# Tuning a minibinder against a gammaproteobacterial acyltransferase

The starting design is a 94-residue minibinder that rests its second helix, a loop and its third strand against an acyltransferase from Gammaproteobacteria. All structures and binding outcomes here are predicted, not measured.

Target sequence, possibly one domain of the enzyme: MKYIFRAKLGKCTIHRNVKLFSPWKLQVGDGSNIQMDSFIDCRGGVIIGNNVDITLGIKIISEYHDIQSSTYVTISSPVKIEDYCVIGSFAIILPGVTLREGTVIGSGSVVTKSTDEYSLYCGSPAIFKKSRSRKLIYHPYYKRPFH

Starting design: GSLEEALEELSKYFNIEVEEEEENVKVKVEPKPSVTGGEWLIIFVRQLGRPPKSLGEDPNPIVEVDDNVITVPRAFFEEGMVRAMDEILEWLSQ

The binder's strand forms backbone hydrogen bonds along the target from His15 to Leu20. Its helix lies against target Ile14, Pro23, Trp24 and Val28, and its loop reaches target Phe21, Ser22 and Trp24. Each variant is made from, and compared with, the best design so far, called the incumbent.

## 1. Asn60His

Would Asn60His be preferred over the starting design? No, neither is predicted to bind better. Binder Asn60, in the loop, only grazes target Phe21 and Arg43. Histidine hydrogen-bonds to target Ser22 and rests against Trp24 and Arg43, but the added contacts bring no evident advantage, so asparagine stays.

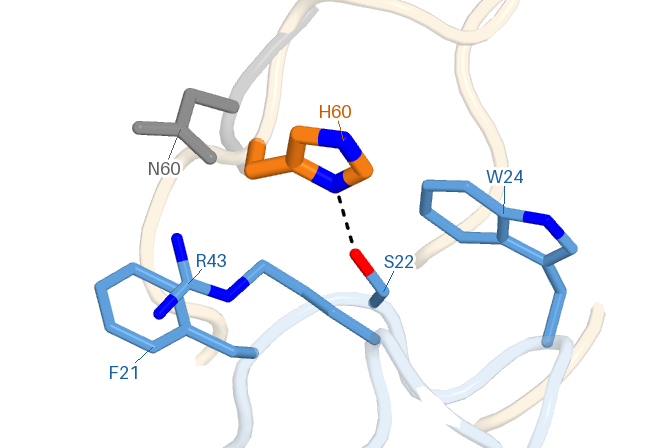
Asn60His near target Phe21, Ser22, Trp24 and Arg43, with the old side chain gray, the new one orange and target residues blue. In every panel, a dashed line is a polar contact in that particular model; the discussion ignores those that don't recur across predictions.

## 2. Asp86Glu

Which direction does predicted binding move with Asp86Glu? Upward, and this variant becomes the incumbent. The contacts do not explain why. Neither side chain, on the binder's third helix, steadily touches the target, and the binder loses Gly38's backbone hydrogen bond to target Gly10 and Asp67's salt bridge to target Arg16.

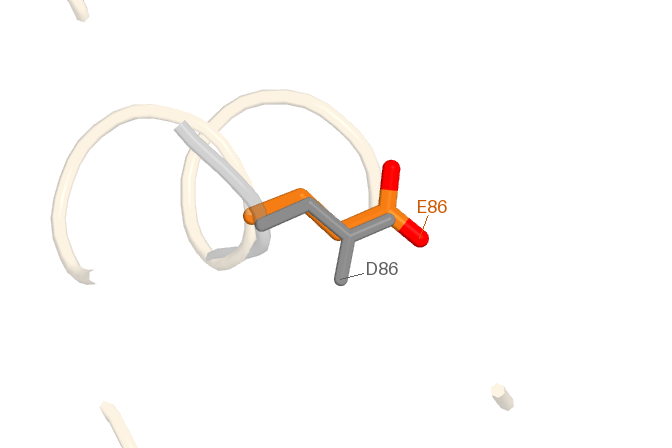
Asp86Glu, with no target residue near enough to draw.

## 3. Gly38Trp

Is Gly38Trp a gain, a loss or a wash? A predicted loss. Binder Gly38, early in the second helix, skims target Gly10, Lys11 and Cys12. Tryptophan reaches target Thr13 and Tyr141, but binder Asp67 loses its backbone hydrogen bond to target His15. The bulky ring may disturb how the rest of the binder sits.

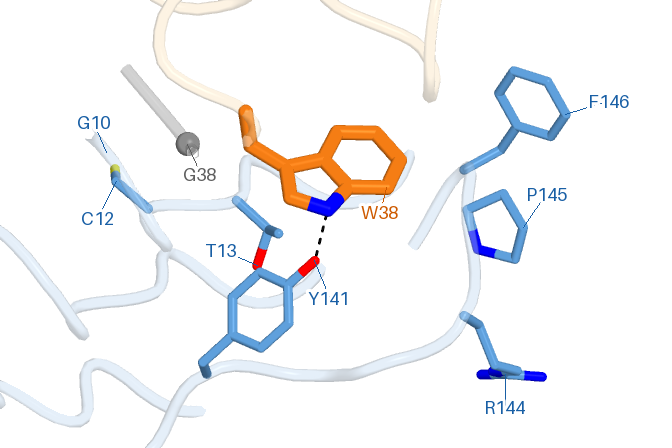
Gly38Trp among target Gly10, Cys12, Thr13, Tyr141, Arg144, Pro145 and Phe146.

## 4. Arg46Tyr

Would Arg46Tyr hurt how the binder sticks? Yes, it is predicted to hurt. Binder Arg46, on the second helix, lies against target Trp24 and hydrogen-bonds to the backbone of target Leu26. Tyrosine bonds to the Trp24 backbone instead and also touches target Ala7 and Leu9. Contacts grow elsewhere too, so arginine's reach or charge may matter more than extra packing.

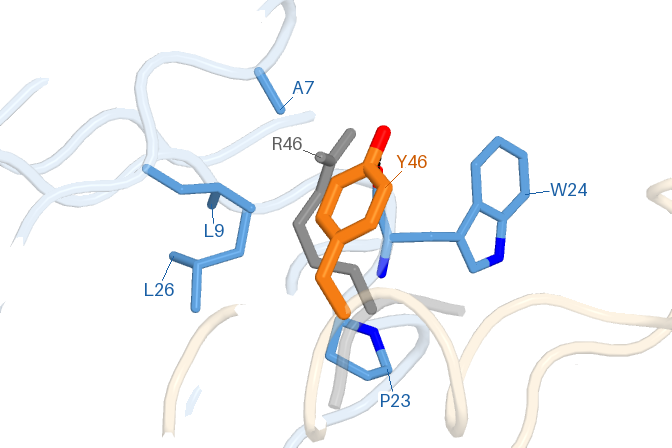
Arg46Tyr beside target Ala7, Leu9, Pro23, Trp24 and Leu26.

## 5. Leu41Gln + Val45Ile

Is Leu41Gln + Val45Ile favorable for binding? Yes, the prediction is favorable, and both changes to the second helix are carried forward.

Binder Leu41 touches target Ile14. Glutamine keeps that contact, adds target Cys12 and hydrogen-bonds to the backbone of Thr13 and Ile14, which a leucine side chain cannot do. Binder Ile45 keeps valine's contact with target Pro23 and extends to Ile14. The binder shifts, bringing its Gly38 and Ile42 to target Thr13 and its Trp40 to target Cys12. Neither change is tested alone, so the credit belongs to the pair.

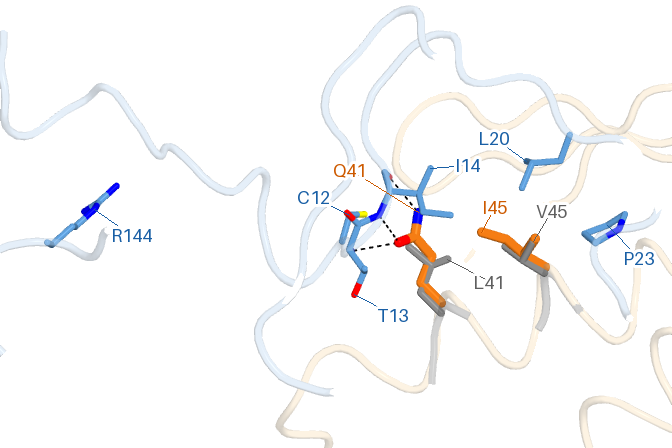
Leu41Gln + Val45Ile with target Cys12, Thr13, Ile14, Leu20, Pro23 and Arg144.

## 6. Trp40Asp

Would Trp40Asp be preferred over the incumbent? No, the incumbent is predicted to bind better. Binder Trp40, on the second helix, covers target Lys11 and Cys12 and hydrogen-bonds to the Lys11 backbone. Aspartate makes no lasting contact despite the nearby lysine, perhaps because it is too short. Binder Gly38 also loses its bond to target Thr13.

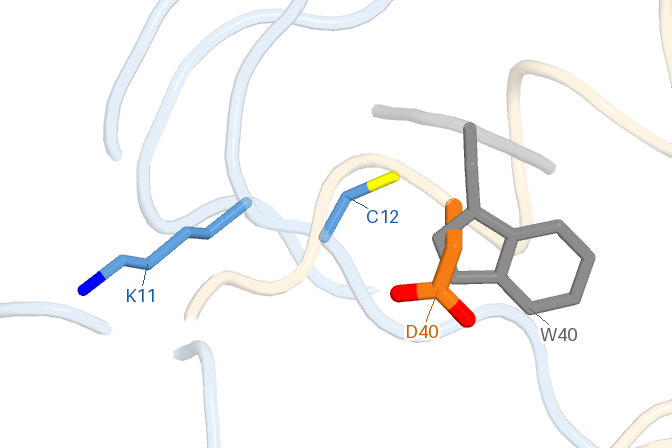
Trp40Asp beside target Lys11 and Cys12.

## 7. Pro51Val + Ile62Arg

Which way does modelled binding move with Pro51Val + Ile62Arg? Downward. In the binder's loop, Pro51 rests on target Trp24, and Ile62 on target Lys19 and Phe21. Valine loses Trp24, while arginine keeps only Phe21, possibly repelled by the lysine. Either change could be responsible.

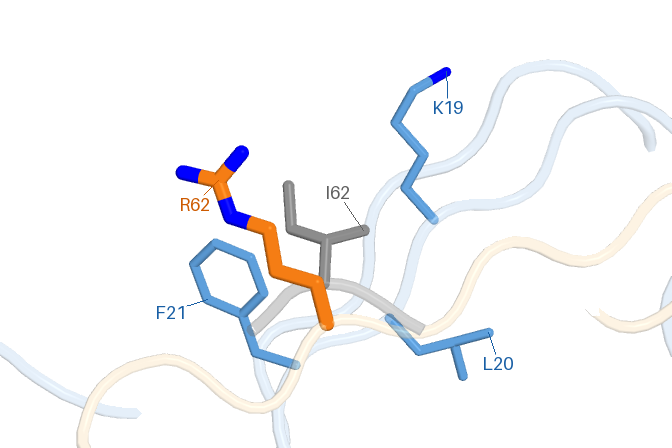
Ile62Arg with target Lys19, Leu20 and Phe21.

## 8. Gly49Ala + Asp66Glu

Gain, loss or wash for Gly49Ala + Asp66Glu? A large predicted loss. At the end of the binder's second helix, alanine settles against target Pro23, which glycine only brushes. On the strand, the longer glutamate loses aspartate's hydrogen bond to the backbone of target Asn17, and binder Val65 and Asp67 lose contacts too. Crowding at the helix, a loosened strand or both could be the cause.

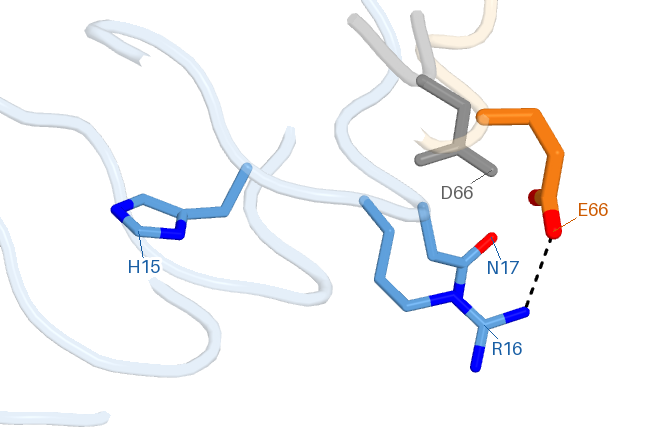
Asp66Glu beside target His15, Arg16 and Asn17.

## 9. Glu57Met

Would Glu57Met hurt binding? No, no real effect is expected, and the incumbent stays. Binder Glu57, in the loop, hardly reaches target Trp24, and methionine finds no steady partner, so there seems little to gain or lose.

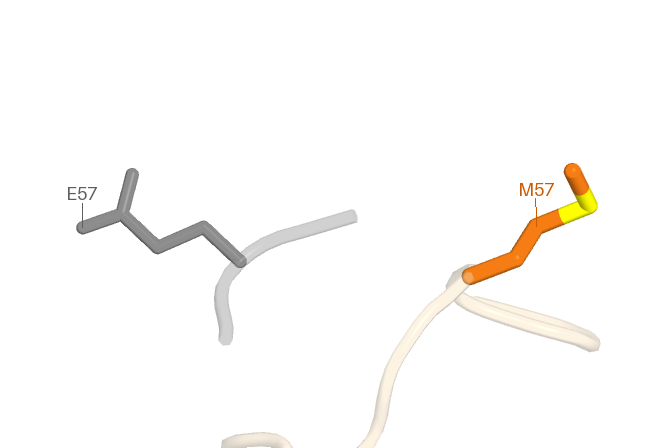
Glu57Met, with the old binder laid onto the new pose and no target residue near enough to draw.

## 10. Val65Leu

Is Val65Leu a favorable change? No, it is predicted to be strongly unfavorable. Binder Val65, on the strand, nestles against target Ile14 and Leu20 while its backbone pairs with Asn17 and Val18. Leucine keeps all this and adds packing against Val18, but the binder shifts. Its Trp40 and Gln41 leave target Cys12, and its Gly38 loses target Thr13. The larger side chain probably levers the helix out of place.

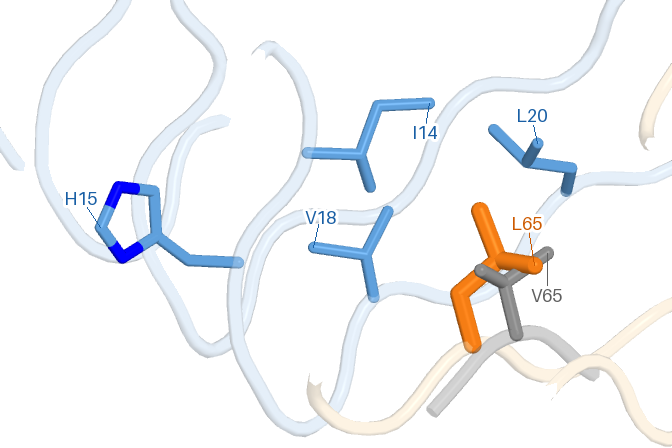
Val65Leu among target Ile14, His15, Val18 and Leu20.

## 11. Asp66Leu

Would Asp66Leu be preferred for engaging the target? No, the incumbent is predicted to bind far better. Leucine leans on target Arg16 but cannot replace the hydrogen bond from binder Asp66 to the backbone of target Asn17. The binder moves, and its Trp40, Ile42 and Val65 each give up a contact, though others form. That hydrogen bond may help keep the strand aligned.

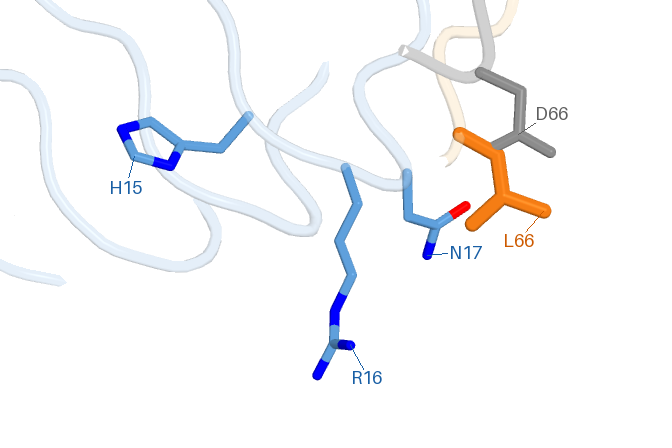
Asp66Leu beside target His15, Arg16 and Asn17.

## 12. Glu39Arg

Which direction does computed binding take with Glu39Arg? Upward, making this variant the incumbent. Binder Glu39, on the second helix, holds a negative charge close to target Asp30. Arginine forms a salt bridge there instead, and turning repulsion into attraction is the likely benefit. Binder Arg46 also gains a hydrogen bond to the backbone of target Trp24.

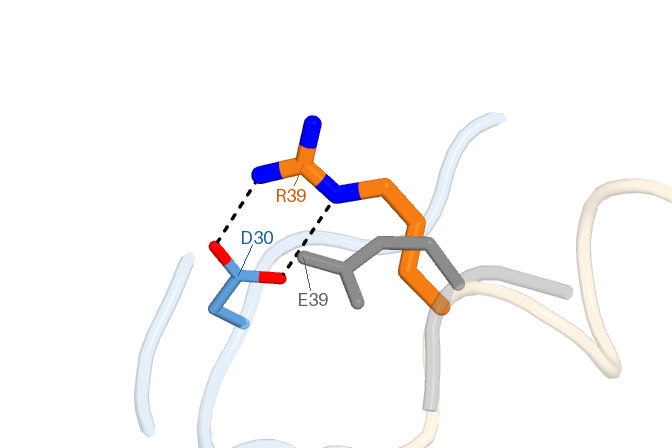
Glu39Arg beside target Asp30.

## 13. Arg50Lys

Is Arg50Lys a gain, a loss or a wash? A predicted wash, so arginine stays. At this binder loop position, both long, positive side chains lie against target Trp24 and appear interchangeable. Binder Arg46 loses its bond to that tryptophan's backbone without apparent cost.

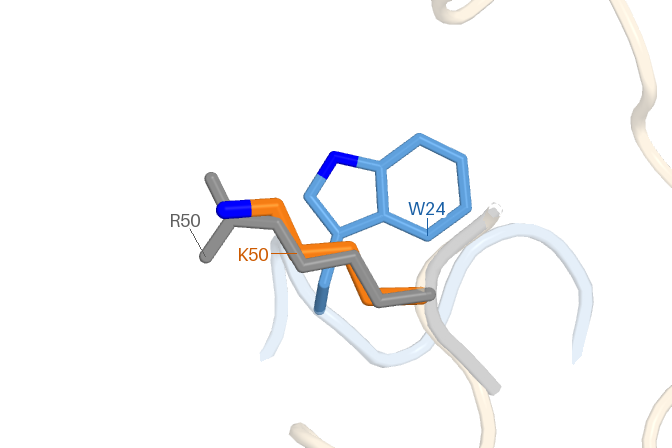
Arg50Lys beside target Trp24.

## 14. Asp66Asn

Would Asp66Asn weaken the binder's hold? No, the prediction shows no real effect, and aspartate is kept. Asparagine is about the same size and preserves the strand's hydrogen bond to the backbone of target Asn17. Together with the leucine and glutamate variants, this suggests that a short polar side chain matters more here than charge.

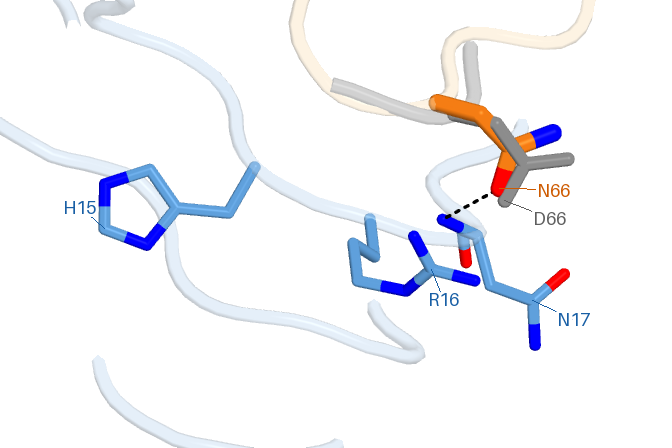
Asp66Asn beside target His15, Arg16 and Asn17.

## 15. Trp40Gln

Is Trp40Gln favorable for binding the target? No, it is modelled as unfavorable. Binder Trp40 lies over target Lys11 and Cys12, whereas glutamine holds on to neither. Since neutral glutamine and charged aspartate both fall short, the missing ring is the likely cause.

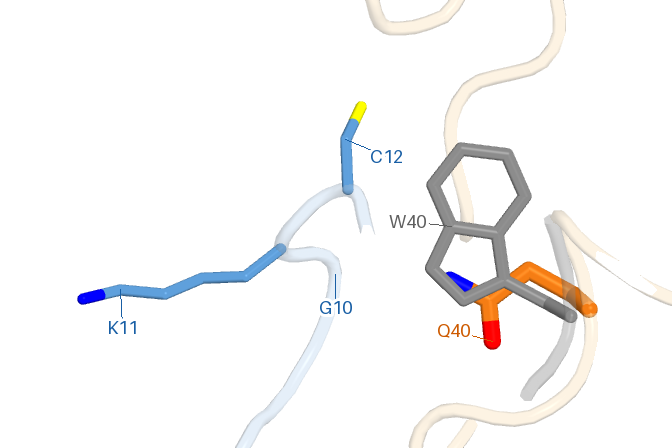
Trp40Gln with target Gly10, Lys11 and Cys12.

## 16. Arg39Met + Asn60Ile

Would Arg39Met + Asn60Ile be preferred over the incumbent? No, the incumbent is expected to bind far better. The nonpolar replacements remove the helix's salt bridge to target Asp30 and the loop's hydrogen bond to target Ser22, which binder Asn60 makes in the incumbent. Both leave only glancing contacts, and the binder shifts, losing contacts with target Cys12 and Thr13. The two changes' costs cannot be separated.

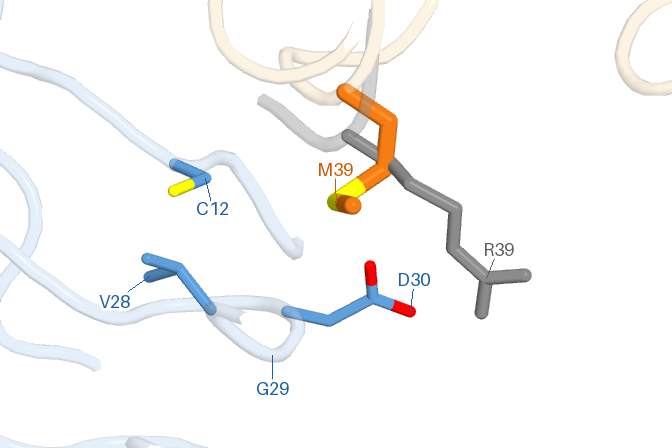
Arg39Met with target Cys12, Val28, Gly29 and Asp30.

## 17. Ile62Val

Where does predicted binding move with Ile62Val? Nowhere; it stays flat, and isoleucine remains. In the binder's loop, the smaller valine still touches target Lys19 and Phe21, which seems sufficient even though binder Arg46 and Asn60 lose hydrogen bonds to target Trp24 and Ser22, respectively.

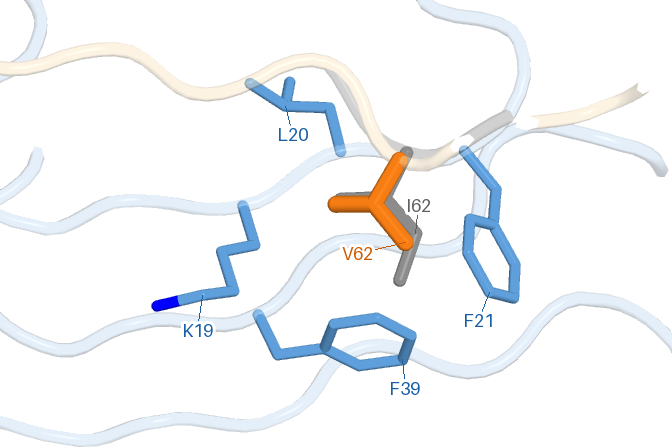
Ile62Val with target Lys19, Leu20, Phe21 and Phe39.

## 18. Gln41Phe

Gain, loss or wash for Gln41Phe? A large predicted loss. Phenylalanine still touches target Ile14, but gives up binder Gln41's contact with target Cys12 and its hydrogen bonds to the backbone of Thr13 and Ile14. The binder shifts, and its helix residues Gly38, Trp40 and Ile42 lose contacts as well. Both the missing amide and the ring's bulk may contribute.

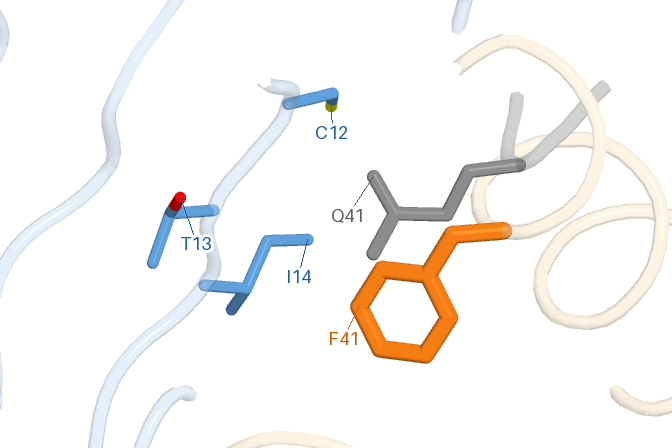
Gln41Phe beside target Cys12, Thr13 and Ile14.

## The overall best design

The best design carries Glu39Arg + Leu41Gln + Val45Ile + Asp86Glu. It is predicted to bind far better than the starting design, and its interface is modelled with confidence.

Final sequence: GSLEEALEELSKYFNIEVEEEEENVKVKVEPKPSVTGGRWQIIFIRQLGRPPKSLGEDPNPIVEVDDNVITVPRAFFEEGMVRAMEEILEWLSQ

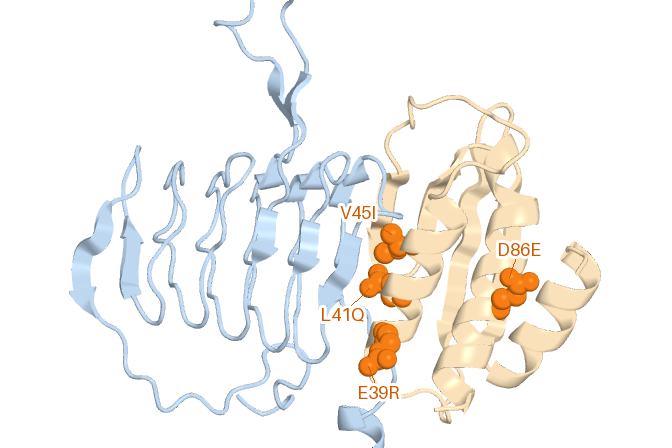
The final complex, with the target pale blue, the binder pale orange and side chains that differ from the start as orange spheres.

## What this target wants from a binder

On the binder's helix, the predictions favor a positive Arg39 opposite target Asp30, a broad Trp40 over target Lys11 and Cys12, and a long Arg46 reaching the backbone of target Leu26. They also favor Gln41, which hydrogen-bonds to the target backbone, paired with a hydrophobic Ile45.

On the binder's strand, they favor backbone pairing with the target, supported by a compact Val65 and a short polar residue, aspartate or asparagine, at 66. The loop accepts arginine or lysine at 50 against target Trp24, and isoleucine or valine at 62 against target Lys19 and Phe21. Binder Glu86 is favored for no visible reason.

The predictions argue against bulky rings at binder positions 38 and 41, tyrosine at 46, leucine at 65 or 66, and smaller polar residues at 40. Extra contact at one position is a poor guide, and the favored designs keep helix and strand seated together.